Designing a nanobody against ribosome-binding factor A

The target was ribosome-binding factor A from unclassified Acidobacteriota: MRERGHRAERVAELIREELGELLQCEVKDPRVGFATVIAVHVSADMRTARVAVSILGDESQKKQSMEGLASARNYLRHELAQRLGLRHVPAMVFELDRTEESAQRIEELLRQSRNKP

The starting nanobody, numbered sequentially along its chain, was: EVQLLESGGGLVQPGGSLRLSCAASGRTDSLRVMGWFRQAPGKGREFVATIILSSGSTYYGDSVKGRFTISRDNSKNTAYLQMNSLRAEDTAVYYCAAGKKLNPDYDDPEAYDYWGQGTQVTVSS

Computed backbone of the complex, before any changes:
Amino acid sequence: MRERGHRAERVAELIREELGELLQCEVKDPRVGFATVIAVHVSADMRTARVAVSILGDESQKKQSMEGLASARNYLRHELAQRLGLRHVPAMVFELDRTEESAQRIEELLRQSRNKP
Amino acid sequence: EVQLLESGGGLVQPGGSLRLSCAASGRTDSLRVMGWFRQAPGKGREFVATIILSSGSTYYGDSVKGRFTISRDNSKNTAYLQMNSLRAEDTAVYYCAAGKKLNPDYDDPEAYDYWGQGTQVTVSS
């Protein structure tokens, strides 16, 4: 396996899987407990991982959870280093994913329009 | 500290099927990945398949994709390789491999820490 583009995609997949498990099983911060990893994108140089997360709750709860994730970033990077065979684990940047909310809103709007005569 | 034992190899006709097993023993709680490589006479080891033990995610070599399926039973510390639609070019010694860490170079033998002794698969009419 020699192409850096292919390697970055593979690293992203490993991070997505292992980080998802870490968030559900190992992190005890109550601000983080309901975050779900949706996608991970790793830069071609392997230095940065952009982690899209979905968080249930209102905007205040989402803000608190994102702050909790940022606060746990070094711990999570250390835990990933124990699981991954990488010389250096990419630095993580957490981003809030709103795709599920948008899909639910679209479904609600469609239901409401069908109910209107 | 981890020992891998393959079984299930043998002689089969083209188009036939075989199921390989790899039982891990010892400090199996350290394992995160198990996979299969094969080596035909005069060639290097070729990646066949790998499975991430925690998630069950699987990856396959191009030459076997669609014909082989890797699976695992974590309660038995065992990985399986179901080989269907076998061809003469699948003839090789099949080696089980296991790793303590997940490596993006999962098709590189150096990404794995433990190896079995190998089991012969021969596809011949």

All structures and binding outcomes here are computational predictions, not measurements.

1. Y59K+P104D+D107F made predicted binding far weaker than that of the starting design, which remained the baseline. The binder's Pro104 had nestled against target Arg7, Arg10, Val11, Leu14 and Leu86, while Tyr59 and Asp107 were peripheral. No reliable pose emerged. A charge in that partly hydrophobic patch was a plausible cause, though no edit was isolated.

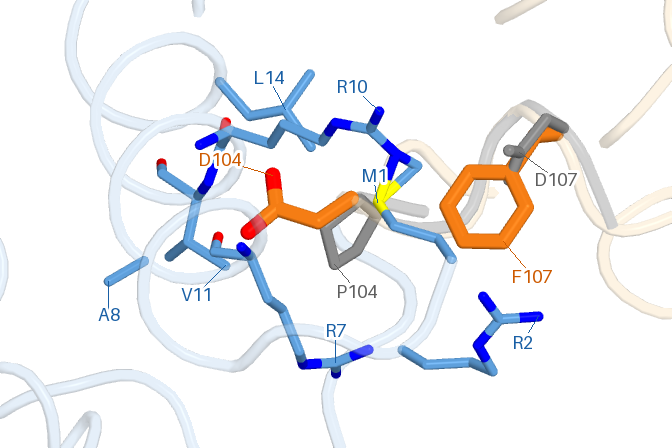
P104D and D107F overlaid on the baseline pose near target Arg7, Arg10, Val11 and Leu14, with old side chains gray, new ones orange and target residues blue. Here and below, any dashes link polar atoms that lie close in one sampled model; the text follows the consensus of the predictions, so the two can differ.

2. R32L+S54A+Y59L also underperformed badly in silico, yielding no dependable pose. In the baseline, CDR1's Arg32 had rested on target Arg83, CDR2's Ser54 had hydrogen-bonded to target Glu18, and Tyr59 had grazed target Glu13 and Glu17. Three nonpolar replacements may have suited this charged surface poorly.

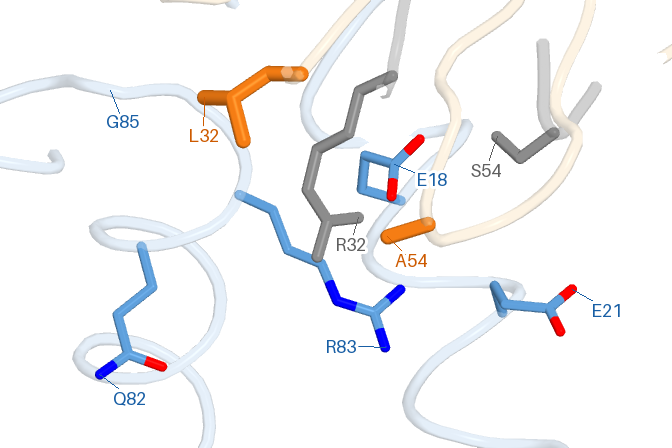
R32L and S54A near target Glu18, Glu21 and Arg83.

3. R32S alone was expected to reduce affinity. Serine relieved the like-charge pairing with target Arg83 but made no lasting contact, and binder Asn103 lost its hydrogen bond to the target's Gly85 backbone. Packing against Arg83 apparently mattered more than the repulsion.

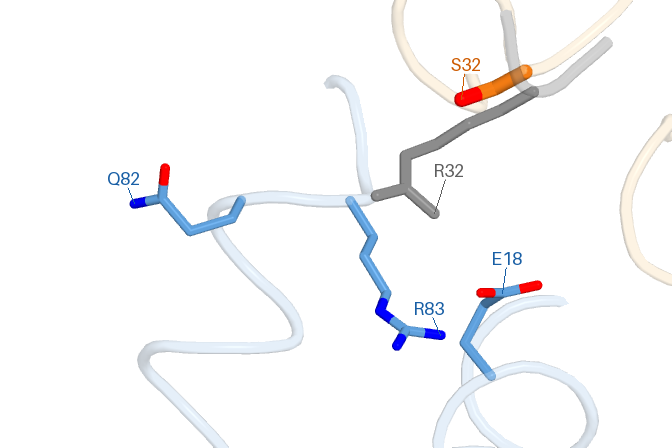
R32S beside target Glu18, Gln82 and Arg83.

4. S55D had a strongly negative predicted effect. Ser55 in CDR2 had only brushed target Glu17, yet aspartate left no credible pose. Repulsion from the target helix carrying Glu17, Glu18 and Glu21 was the likely reason.

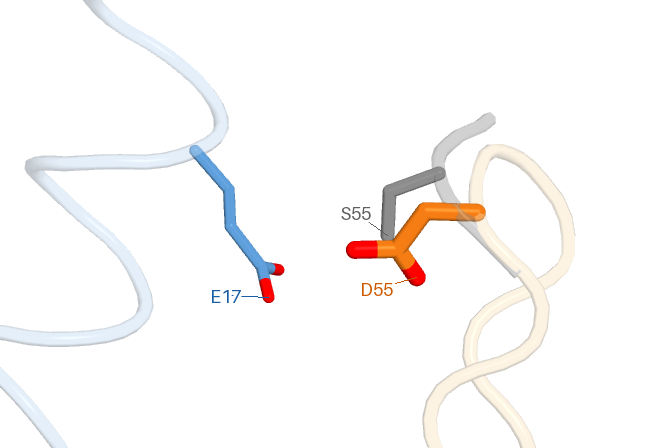
S55D next to target Glu17.

5. D107Y left predicted binding essentially unchanged and was not kept. This CDR3 position traded a glancing contact with target Arg10 for packing on target Arg2, which seemingly offered no net benefit.

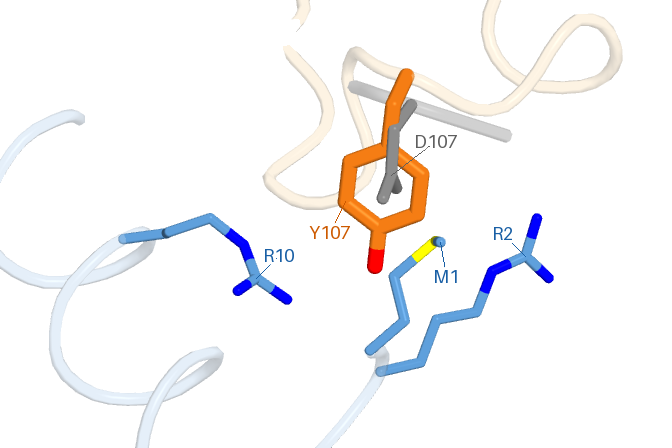
D107Y with target Met1, Arg2 and Arg10.

6. With S55D+S57A+P104I, predicted binding was much weaker, and the binder could not be placed reliably. Alanine removed the hydroxyl that had bonded to target Glu17, and isoleucine replaced the proline ring seated against target Val11, Leu14 and Leu86. Because S55D was so damaging alone, the other edits could not be judged.

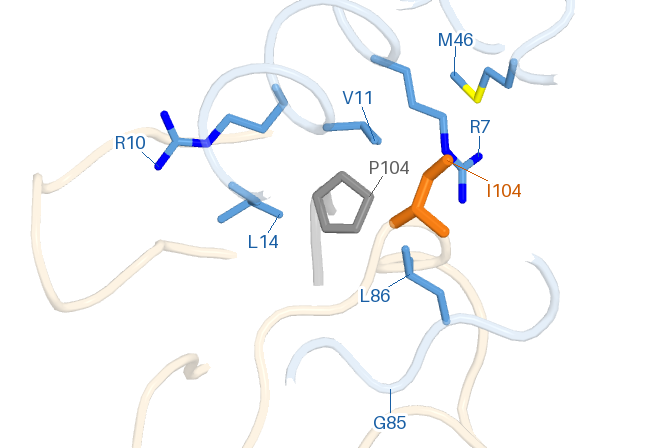
P104I among target Arg7, Arg10, Val11, Leu14 and Leu86.

7. K101I underperformed the baseline in silico. Lys101 in CDR3 had lain along target Gln82 to Gly85 and hydrogen-bonded to the backbone of Ala81. Isoleucine, shorter and lacking an amine, hardly reached this stretch, which probably explained the decline. Binder Ser54 and Asn103 also lost their hydrogen bonds to the target.

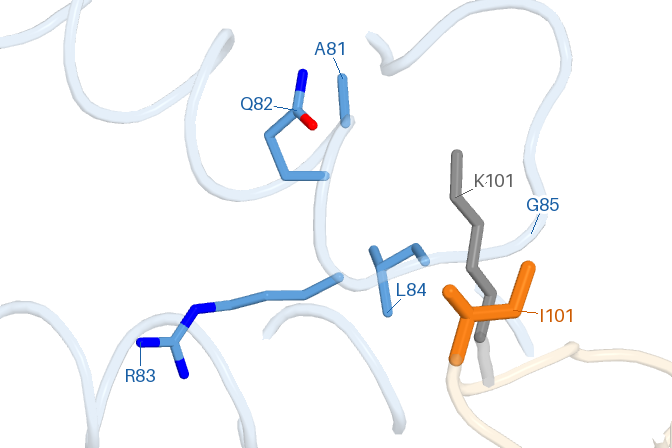
K101I alongside target Ala81 to Gly85.

8. S54N+S55Y+L102Y was expected to reduce affinity sharply and gave no trustworthy pose. Binder Leu102 had packed against target Leu14, Glu18 and Leu84 while its backbone paired with those of Arg83 and Gly85. Tyrosine may have been too bulky there, although replacing the two serines facing target Glu17 and Glu18 could also have mattered.

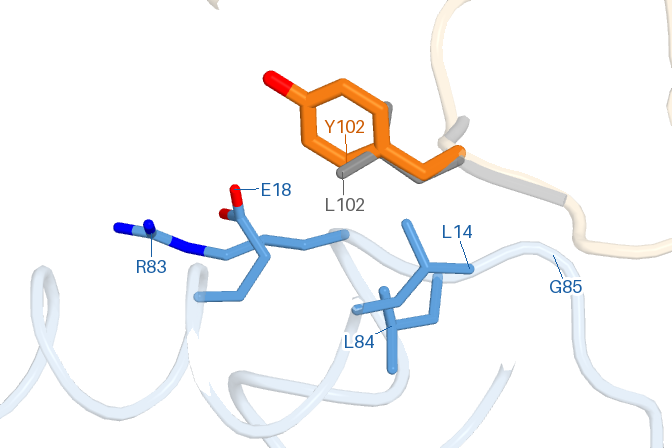
L102Y amid target Leu14, Glu18 and Leu84.

9. The predicted effect of I52Y+S55Y+K101A was neutral, so the baseline stood. Tyr52 packed on target Leu14, and Tyr55 lay against target Glu17 and hydrogen-bonded to Glu18, where their predecessors had scarcely touched. Ala101 gave up most of lysine's contacts. The pose shifted: binder Arg32 left target Arg83 for a salt bridge with Glu18, and binder Ser54 and Ser57 lost their hydrogen bonds. Gains and losses apparently cancelled.

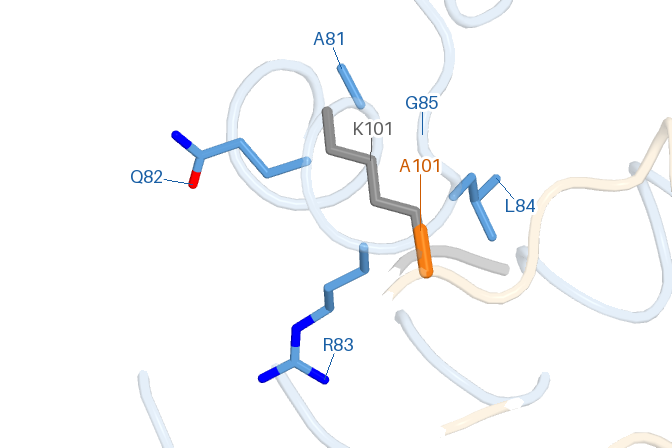
K101A facing target Ala81 to Gly85.

10. Y106W made predicted binding stronger and became the baseline. Tyr106 in CDR3 had packed against and hydrogen-bonded to target Arg10. Tryptophan lost that bond but covered both Arg10 and Leu14, suggesting that broader nonpolar contact with this helix was worth more than the hydroxyl.

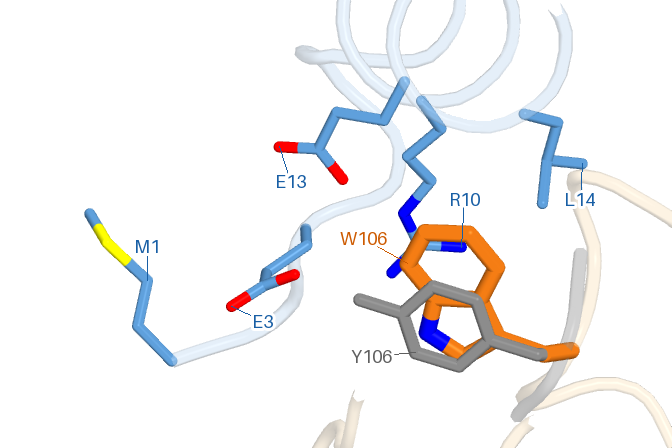
Y106W near target Arg10, Glu13 and Leu14.

11. S54R+S57T+L102I outperformed that baseline in silico, and all three edits were carried forward. Ser54 had by then only skimmed target Glu18, whereas Arg54 reached target Glu21, despite approaching the like charge of Arg83. Thr57 preserved the hydrogen bond to target Glu17, and Ile102 kept the backbone pairing and the packing on target Leu14 and Glu18, though not Leu84. Arginine's reach toward an acidic residue may have helped, but it was not tested alone.

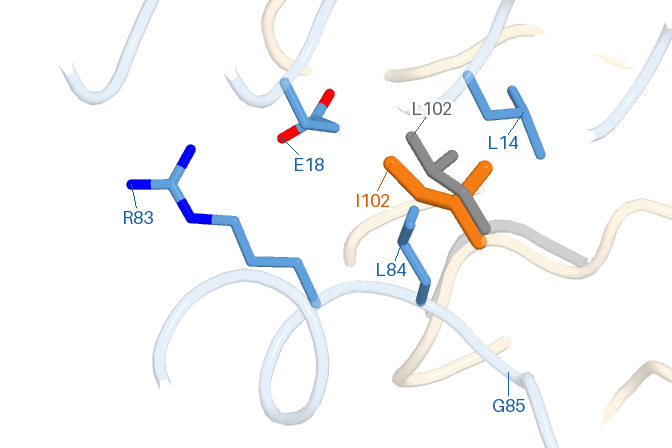
L102I with target Leu14, Glu18 and Arg83 to Gly85.

12. N103S performed on a par with the baseline in silico and was dropped. Binder Asn103 had packed against target Gly85 and bonded to its backbone, while serine made only marginal contact. Those side-chain interactions therefore seemed dispensable.

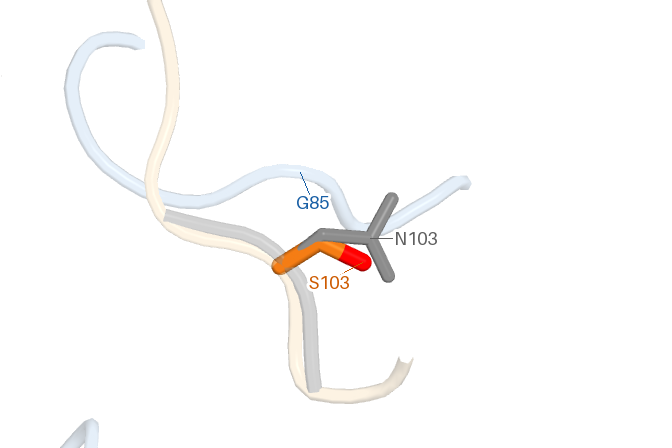
N103S beside target Gly85.

13. R32N+I52P+D107E was expected to enhance affinity and became the baseline. Asn32 maintained packing on target Arg83 without a like charge, Pro52 remained peripheral, and Glu107 retained the salt bridge that aspartate by then made with target Arg10. Binder Arg54 gained packing on target Arg83, and binder Ser55 engaged target Glu17 and Glu18, although Tyr59 lost a hydrogen bond to target Glu13. Reduced repulsion or a resettled CDR2 could have accounted for the gain.

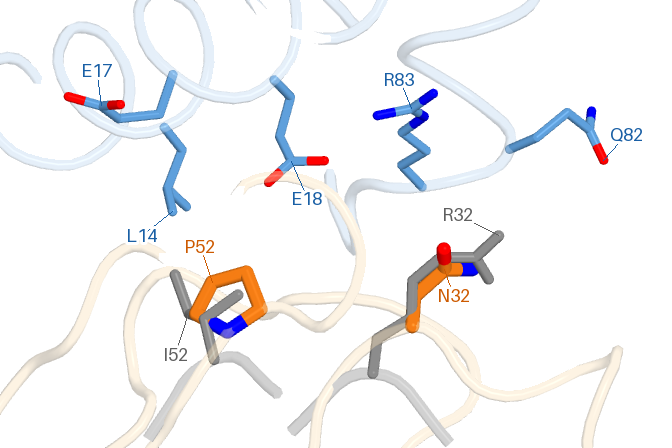
R32N and I52P near target Leu14, Glu17, Glu18 and Arg83.

14. For N32R+I102L+W106G, the predicted effect was strongly negative. Gly106 abandoned the packing on target Arg10 and Leu14, and Arg32 failed to hold target Arg83, while Leu102 matched isoleucine's contacts. Binder Ser55 and Thr57 lost hydrogen bonds, though Arg54 gained a salt bridge to target Glu21. Removing tryptophan was the likeliest cause, since the other edits restored previously tolerated residues.

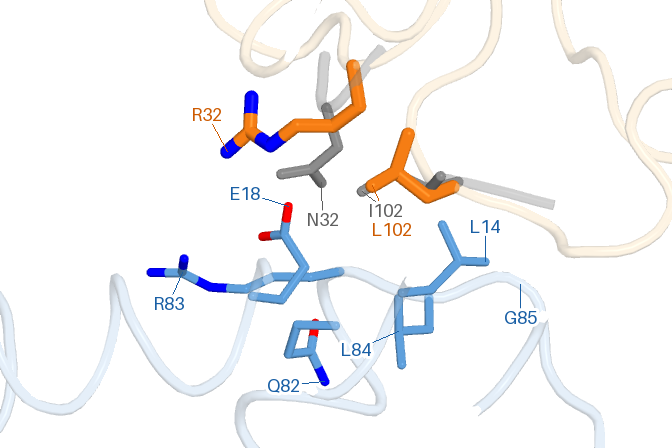
I102L and N32R with target Leu14, Glu18, Arg83 and Leu84.

15. R54K+I102M+N103Y greatly underperformed in silico and produced no convincing pose. Lysine replaced the arginine spanning target Glu21 and Arg83, flexible methionine replaced the well-packed Ile102, and tyrosine added bulk where Asn103 had lightly touched target Leu14 and Gly85. Crowding of the backbone pairing was possible, but the contacts could not settle this.

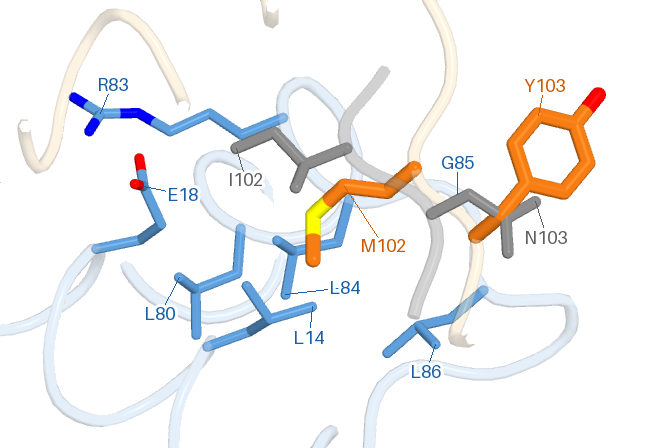
I102M and N103Y overlaid on the baseline pose near target Leu14, Glu18 and Arg83 to Leu86.

The best design was variant 13, which carried R32N+I52P+S54R+S57T+L102I+Y106W+D107E and had far stronger predicted binding than the start: EVQLLESGGGLVQPGGSLRLSCAASGRTDSLNVMGWFRQAPGKGREFVATIPLRSGTTYYGDSVKGRFTISRDNSKNTAYLQMNSLRAEDTAVYYCAAGKKINPDWEDPEAYDYWGQGTQVTVSS

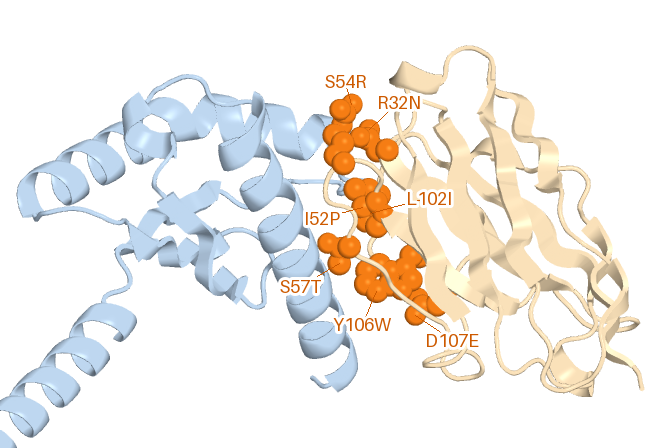
The final complex, with the target pale blue, the binder pale orange and side chains changed from the start as orange spheres.

The predictions favored a CDR3 that covered target Leu14 and the loop from Leu84 to Leu86 with nonpolar side chains: isoleucine or leucine at binder position 102, with its backbone paired to the target's, proline at 104 and tryptophan at 106. Around these, Lys101 reached the target's Ala81 backbone, and acidic residues at 105 and 107 paired with target Arg7 and Arg10.

Opposite the target's glutamates, they favored hydroxyl side chains at binder positions 55 and 57 and arginine at 54, while position 32 did best with a neutral side chain that still reached target Arg83. They argued against aspartate at 55, serine at 32 and isoleucine at 101 and, less certainly because the edits came in groups, against a charge at 104, bulky aromatics at 102 or 103, and loss of the ring at 106.